# Reading a Binder Interface Through Its Substitutions

The target is a Fido domain-containing protein from *Lactiplantibacillus fabifermentans*.

Target sequence: MTVYLDAVQLQAMNKQLLAGTGERSFVRNSAGLDSIENLPKQRFFGTEAYPSLPAKLGITYIKLINLHCFEDANKRTAALALAMLADLNGWVLTYSNEELADLTIKVAALNDAQLDYDALYLAIENHLQPR

Starting binder sequence: SLKKENLDLAKFLLEKGANPNAANAKRFRLLLLQVKLFYLSSKSSDDSSDDSSDDSSEIEEIKEEIEEIFEELKDNPDFEARKEDGIYIITPKR

This is the structural model for those sequences.
Amino acid sequence: MTVYLDAVQLQAMNKQLLAGTGERSFVRNSAGLDSIENLPKQRFFGTEAYPSLPAKLGITYIKLINLHCFEDANKRTAALALAMLADLNGWVLTYSNEELADLTIKVAALNDAQLDYDALYLAIENHLQPR
Amino acid sequence: SLKKENLDLAKFLLEKGANPNAANAKRFRLLLLQVKLFYLSSKSSDDSSDDSSDDSSEIEEIKEEIEEIFEELKDNPDFEARKEDGIYIITPKR
């Protein structure tokens, strides 16, 4: 059974990674955060819109980067959420920290029309190793 | 701004220091474990399906690993370490 993160858990990630930085954790778009919680579960005509684990992880990650639901640390929250979702589902995300930073910056530089979602899901799949 | 956000991301994932890749990986894992502890604790406070002694055992293993990593990073001269409100905080020194 797939494990998902809800909006409260995503907020907790943002809060914890900002601890000690002097920056306050603040949700400026709570509706966007609720939308992100539900995206990996979406269905069309009874068929999952994101049927694979890499796709579920990828869409959550992309939207955390780009919807800017938090005042600060949207990219950092997305990177942590990707690793956490993999771990909660029994996988190790094998990107090095440099690779993860590079990926996050590249995704953020592209708008939704430019982003090749399937290529991203494949990249994530290639960096998931079973525990 | 985008430049600041990218710099903050780089500081978060790519720390400078004498042995930056190993220490950064441990710092990232410490944060991951603390978020997982919050996740597991949040689920156990709900009475919908609190059936798992496995969660209690996993919580204790996570707490032990958190302590081990924190003690290791506390002694690293590239980091400042403190506990605040039950959270283990590791920040790079300037």

All structures here were computed, and whether each change helped or hurt binding was likewise predicted by computation, with no measurement to confirm it.

## Phe12Met + Lys36Arg

The binder bearing Phe12Met + Lys36Arg was predicted to engage the target far less tightly than the incumbent, so neither substitution was kept. In the starting design, Phe12 on the binder's first helix lay against the target's Leu17 and Arg76. Lys36 on the second helix formed a salt bridge with the target's Asp87 and touched Met84 and Leu88, with the like-charged Arg131 nearby. The mutant's placement on the target was too uncertain for its contacts to be read. Methionine lacks phenylalanine's aromatic ring, while arginine keeps lysine's positive charge in a bulkier group, but the pair cannot be separated.

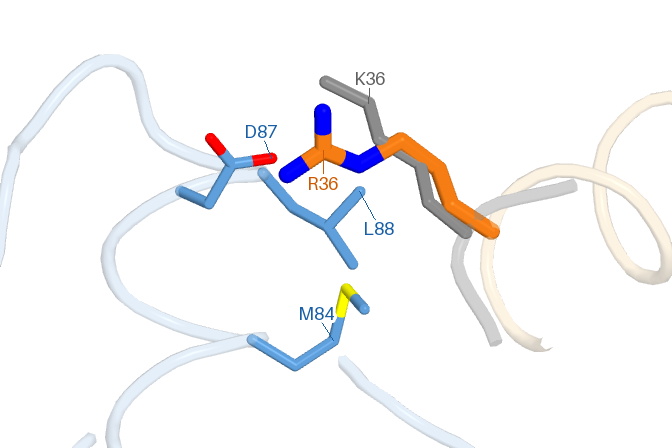
Close-up of Lys36Arg, with the old side chain in gray, the new one in orange and the target's Met84, Asp87 and Leu88 in blue; the mutant is laid onto the earlier design's pose. Throughout, dashed lines are the polar contacts of just the one model drawn; the text goes by what most predictions agree on, which may be fewer bonds.

## Asp8Gln + Phe12Trp

Under Asp8Gln + Phe12Trp, the interface was predicted to become neither stronger nor weaker, and the incumbent stayed as it was. Both residues sit on the first helix. Asp8 had paired with the target's Arg76 in a salt bridge, although the target's Glu23, also negative, was close by. Gln8 still touched Arg76 but, being uncharged, could not form that bridge. Trp12 kept Phe12's contact with Arg76 and lost the one with Leu17. Nearby, the binder's Lys4 lost its salt bridge with Glu23. One plausible reading is that losing the attraction to Arg76 was offset by relief from the repulsion near Glu23.

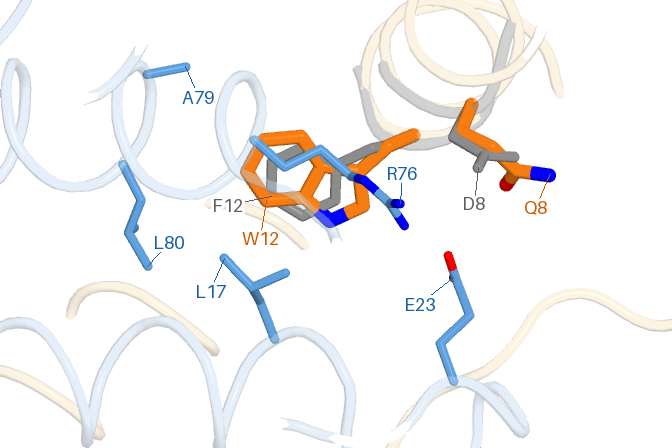
Close-up of Asp8Gln and Phe12Trp, with the target's Leu17, Glu23, Arg76, Ala79 and Leu80.

## Thr91Val

Thr91Val appeared beneficial to binding in the prediction, and the substitution was carried forward into a new incumbent. Position 91 lies on the binder's second strand, beside a target loop. Thr91 had made only a faint contact with the target's Gly20, whereas Val91 rested firmly against it. Valine is close to threonine in size but has no hydroxyl group, so the likely gain was a more nonpolar surface facing the glycine.

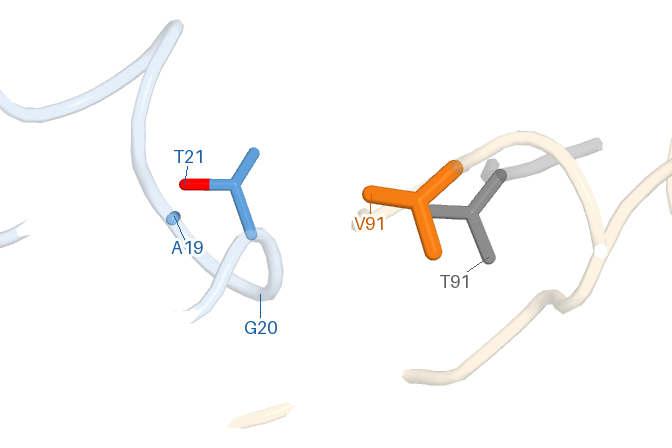
Close-up of Thr91Val, with the target's Ala19, Gly20 and Thr21.

## Tyr39Arg

Once Tyr39Arg was in the sequence, affinity was predicted to be much lower, and the incumbent kept its tyrosine. Tyr39, on the second helix, had nestled against the target's Val3, Gln9 and Leu88. The mutant had no reliable pose, so arginine's own contacts are unknown. A reasonable inference is that a charged, non-aromatic side chain was a poor substitute for a ring beside Val3 and Leu88.

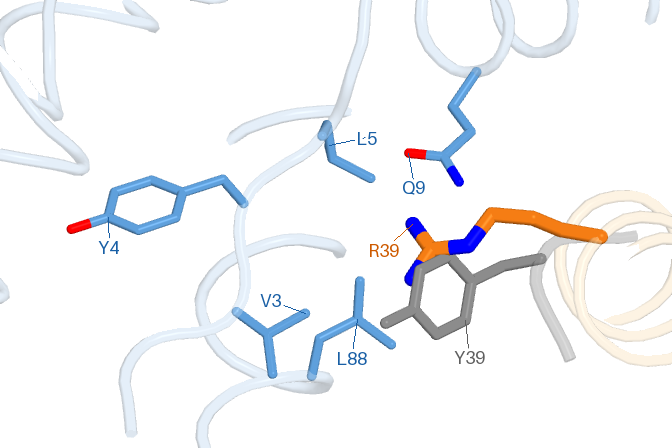
Close-up of Tyr39Arg, laid onto the earlier design's pose, with the target's Val3, Tyr4, Leu5, Gln9 and Leu88.

## Leu9Met

The Leu9Met mutant's affinity for the target was maintained, according to the prediction, and Leu9 stayed in the incumbent. This first-helix residue had spanned five target residues: Lys75, Arg76, Ala101, Thr104 and Ile105. Met9 held on to Lys75, Arg76 and Thr104 but lost Ala101 and Ile105. Methionine is also nonpolar and of similar size, which may be why the shorter contact list carried no predicted penalty.

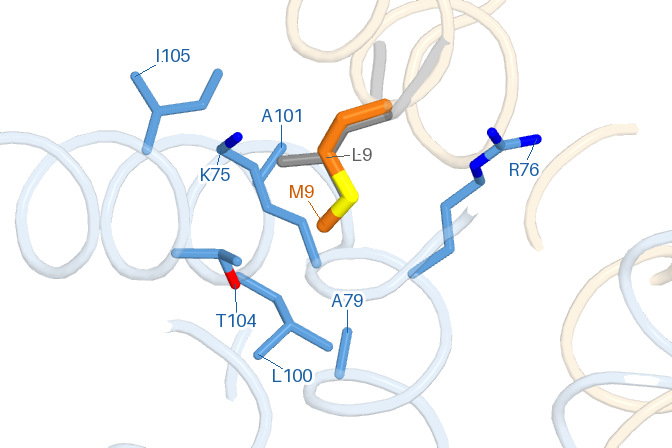
Close-up of Leu9Met, with the target's Lys75, Arg76, Ala79, Leu100, Ala101, Thr104 and Ile105.

## Leu31Met + Ile89Tyr

The binder bearing Leu31Met + Ile89Tyr was predicted to engage the target less tightly than the incumbent, and both substitutions were dropped. On the second helix, Met31 kept all of Leu31's target neighbors: Gln16, Leu17 and Leu80. On the second strand, Tyr89 kept Ile89's contact with Ala19 and added Gly20, but the binder's Val91 lost its own contact with that glycine. Several other contacts were gained, including a hydrogen bond from the binder's Arg82 to the backbone of Gly20. The contacts therefore do not explain the decline, nor do they show which substitution caused it.

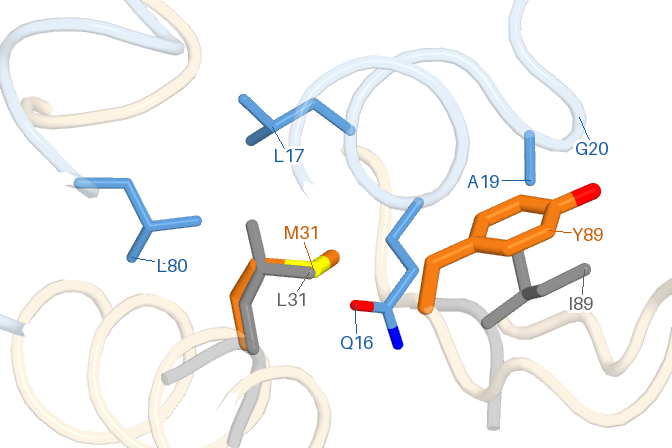
Close-up of Leu31Met and Ile89Tyr, with the target's Gln16, Leu17, Ala19, Gly20 and Leu80.

## Val91Ile

Under Val91Ile, the interface was predicted to become neither stronger nor weaker, so Val91 remained in the incumbent. Ile91 met the target's Gly20 just as Val91 had. Both side chains are branched and nonpolar, and isoleucine's extra carbon brought no new contact, which fits the unchanged prediction.

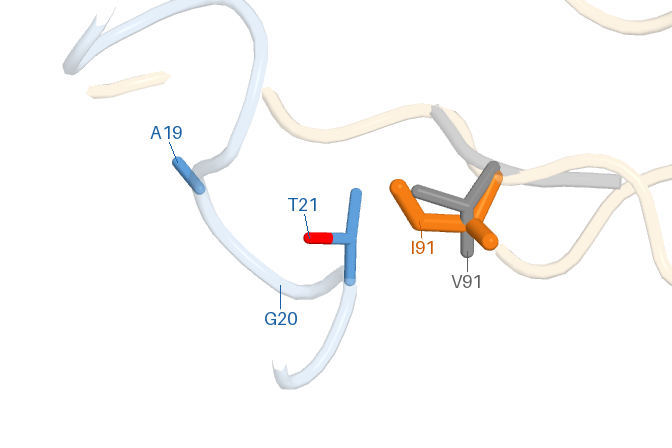
Close-up of Val91Ile, with the target's Ala19, Gly20 and Thr21.

## Leu31Phe

Leu31Phe appeared detrimental to binding in the prediction, and Leu31 was retained. This mutant tested position 31 alone. Leu31 had touched the target's Gln16, Leu17 and Leu80, but Phe31 kept only Gln16. The larger, rigid ring probably fitted this spot less well than leucine, at the cost of both nonpolar contacts.

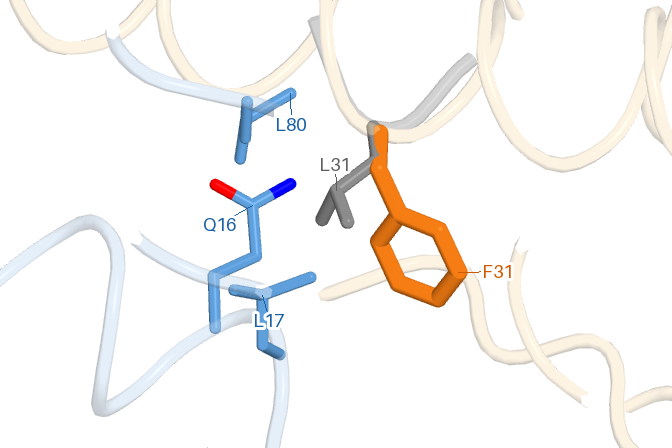
Close-up of Leu31Phe, with the target's Gln16, Leu17 and Leu80.

## Val35Phe

Once Val35Phe was in the sequence, affinity was predicted to be higher, and Phe35 joined Val91 in a new incumbent. Val35, on the second helix, had touched only Met13 and Met84 of the target. Phe35 kept both and added Leu5, Gln9 and Ala12, while its backbone formed a hydrogen bond with Gln16. The binder's Phe28 and Val91 also gained contacts, with Ala79 and Thr21 respectively, though Leu31 lost Gln16. The larger nonpolar side chain probably helped by covering more of the target's surface.

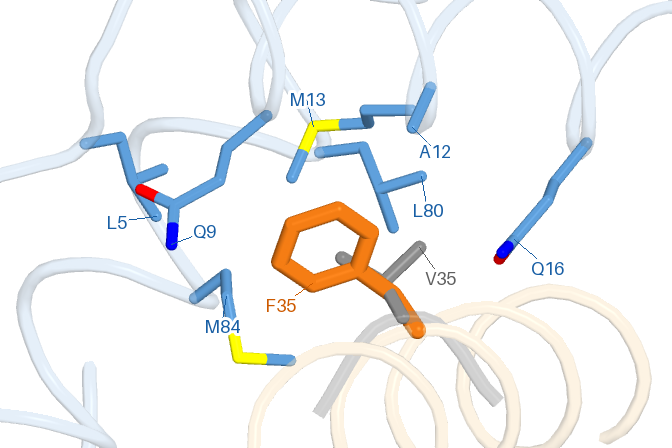
Close-up of Val35Phe, with the target's Leu5, Gln9, Ala12, Met13, Gln16, Leu80 and Met84.

## Tyr39His

The Tyr39His mutant's affinity for the target decreased greatly in the prediction, and Tyr39 stayed. His39 formed a hydrogen bond with the target's Gln9 and still touched Leu88, but it lost Val3. The backbone hydrogen bond from the binder's Phe35 to Gln16 disappeared as well. Histidine is aromatic but smaller and more polar than tyrosine, so one new hydrogen bond may not have made up for the lost nonpolar contact.

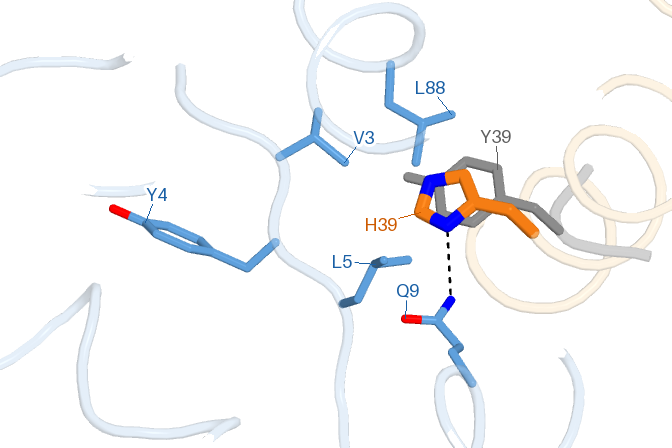
Close-up of Tyr39His, with the target's Val3, Tyr4, Leu5, Gln9 and Leu88.

## Phe38Thr + Val91Gln

The binder bearing Phe38Thr + Val91Gln was predicted to engage the target less tightly than the incumbent, and neither substitution was adopted. Phe38, on the second helix, had rested on the target's Ala12, but Thr38 made no lasting contact. Val91 had covered Gly20 and Thr21; the side chain of Gln91 instead formed a hydrogen bond with the backbone of Ala19. Both changes replaced a nonpolar side chain with a polar one, a likely cost at this surface, but their separate effects remain unknown.

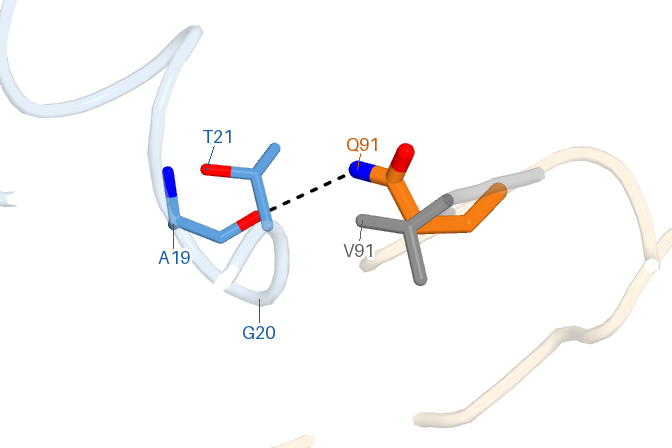
Close-up of Val91Gln, with the target's Ala19, Gly20 and Thr21.

## Phe35Asn

Under Phe35Asn, the interface was predicted to become neither stronger nor weaker, and the incumbent kept Phe35. Asn35 lost the contacts with the target's Leu5 and Ala12 but still touched Met13 and Met84. Its side chain formed hydrogen bonds with Gln16 and with the backbone of Met13, and its own backbone formed one with Gln9. These polar contacts may have offset the lost nonpolar ones.

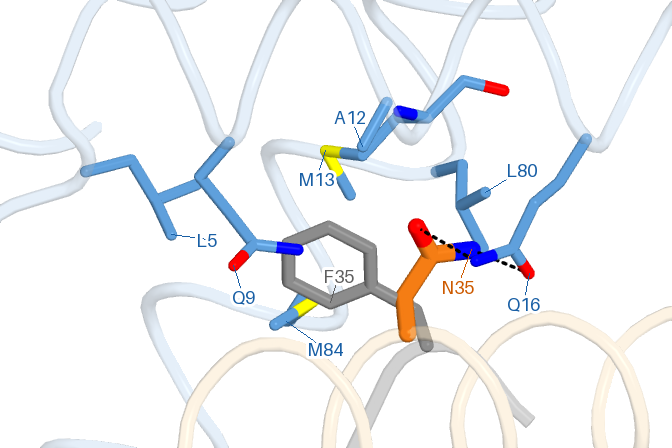
Close-up of Phe35Asn, with the target's Leu5, Gln9, Ala12, Met13, Gln16, Leu80 and Met84.

## Leu9Tyr + Lys36Val

Leu9Tyr + Lys36Val appeared strongly detrimental to binding in the prediction, and the incumbent was left unchanged. Leu9 still had its five target neighbors, and Lys36 its salt bridge with Asp87. The mutant's pose was too uncertain to show what replaced them. Valine has no charge and cannot form that salt bridge, while tyrosine is bulkier than leucine. Either change could have contributed.

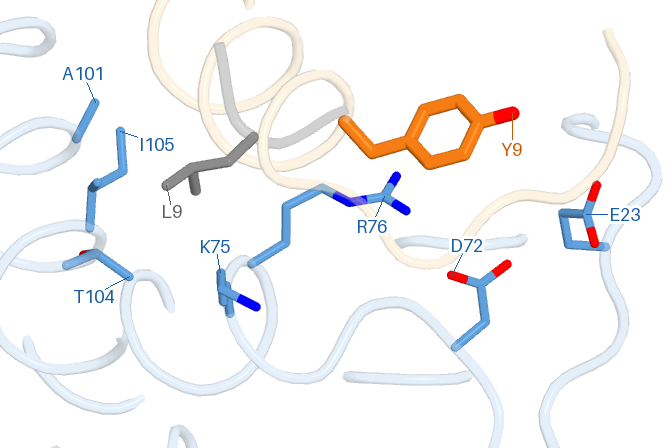
Close-up of Leu9Tyr, with the target's Glu23, Asp72, Lys75, Arg76, Ala101, Thr104 and Ile105.

## Leu14Met + Ala18Ser

Once Leu14Met + Ala18Ser was in the sequence, affinity was predicted to be higher, and both substitutions entered a new incumbent. The two positions lie in the loop after the first helix. Leu14 had touched the target's Glu98; Met14 kept that contact and added Ala101, perhaps because its side chain is longer and more flexible. Position 18 made no lasting contact before or after. Elsewhere, three polar contacts were lost, including the salt bridge between the binder's Lys4 and the target's Glu23. The contacts thus explain the gain only in part, and the credit cannot be divided.

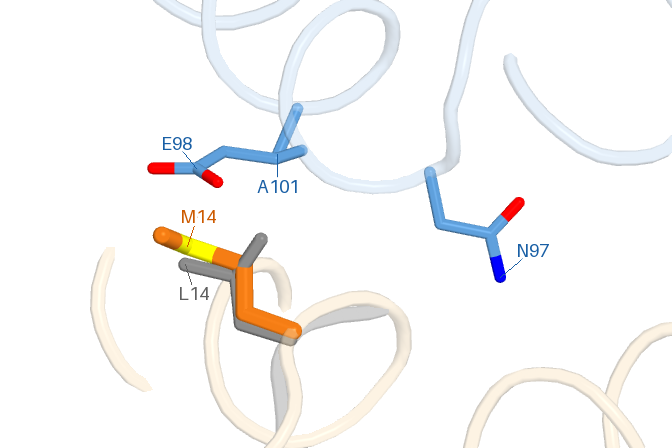
Close-up of Leu14Met, with the target's Asn97, Glu98 and Ala101.

## Leu31Glu + Glu84Phe

The Leu31Glu + Glu84Phe mutant's affinity for the target decreased in the prediction, so Leu31 and Glu84 stayed. Glu31 touched the target's Leu17 and Leu80 and formed hydrogen bonds with Gln16 through both its side chain and its backbone. Position 84, on the first strand, had no lasting target contact with either residue. Placing a negative charge beside two leucines may have cost more than the hydrogen bonds returned, although Glu84Phe cannot be excluded as a cause.

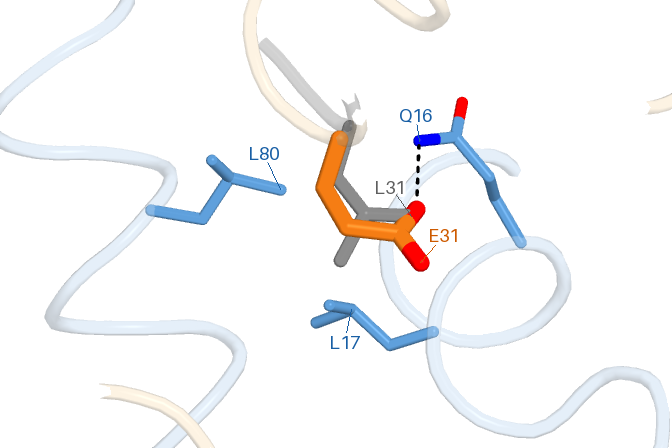
Close-up of Leu31Glu, with the target's Gln16, Leu17 and Leu80.

## Ala10Arg

The binder bearing Ala10Arg was predicted to engage the target less tightly than the incumbent, and Ala10 was kept. Ala10, on the first helix, had made no lasting contact. Arg10 gained a salt bridge with the target's Asp102 and touched Ile105, yet the binder's Met14 lost Ala101 and its Phe28 lost Ala79. The much larger side chain may have disturbed the neighboring fit, outweighing its new charge pairing.

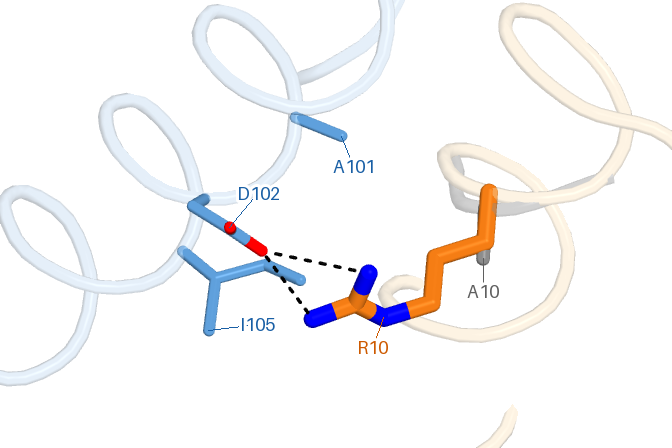
Close-up of Ala10Arg, with the target's Ala101, Asp102 and Ile105.

## The best design

The overall best was the incumbent carrying Leu14Met, Ala18Ser, Val35Phe and Thr91Val, predicted to bind far better than the starting design.

Final binder sequence: SLKKENLDLAKFLMEKGSNPNAANAKRFRLLLLQFKLFYLSSKSSDDSSDDSSDDSSEIEEIKEEIEEIFEELKDNPDFEARKEDGIYIIVPKR

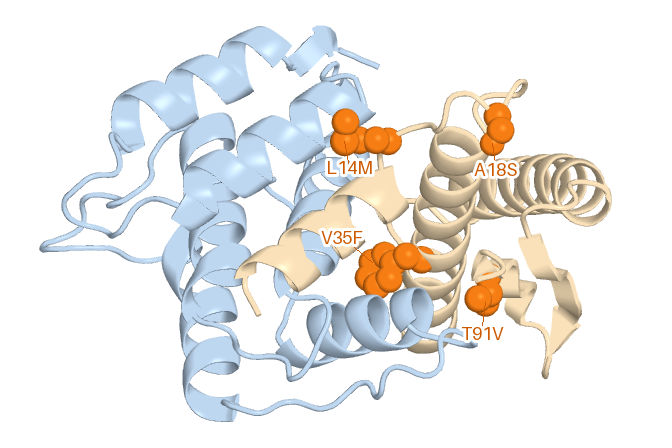
The whole final complex, with the target in pale blue, the binder in pale orange and the side chains that differ from the start shown as orange spheres.

## What this target wants from a binder

The predictions favored a largely nonpolar surface on the binder's two helices, supported by a few charges and a small strand contact. Position 39 gave the clearest lesson: tyrosine, set against the target's Val3, Gln9 and Leu88, was strongly preferred to arginine or histidine. Position 31 favored leucine. Phenylalanine alone was worse there, and methionine and glutamate each fared worse alongside a second substitution.

Position 35 was more tolerant. Phenylalanine improved on valine, yet asparagine matched it, so either broad nonpolar contact or well-placed hydrogen bonds may serve. At position 91, valine improved on threonine and isoleucine did equally well, favoring a compact, branched nonpolar side chain beside Gly20. Glutamine fared worse there, but only together with the loss of Phe38.

On the first helix, position 9 accepted leucine or methionine, while tyrosine appeared only in a paired failure. An aromatic residue at position 12 is a sensible choice, though its evidence also comes from pairs. Lys36, facing Asp87, is best kept: both mutants that replaced it were predicted to be far worse, each with another change present. Methionine at 14 and serine at 18 were favored as a pair.

The main things to avoid are polar or charged replacements at position 39 and a bulky arginine at position 10. A new hydrogen bond or salt bridge did not guarantee a better prediction; what it displaced mattered too.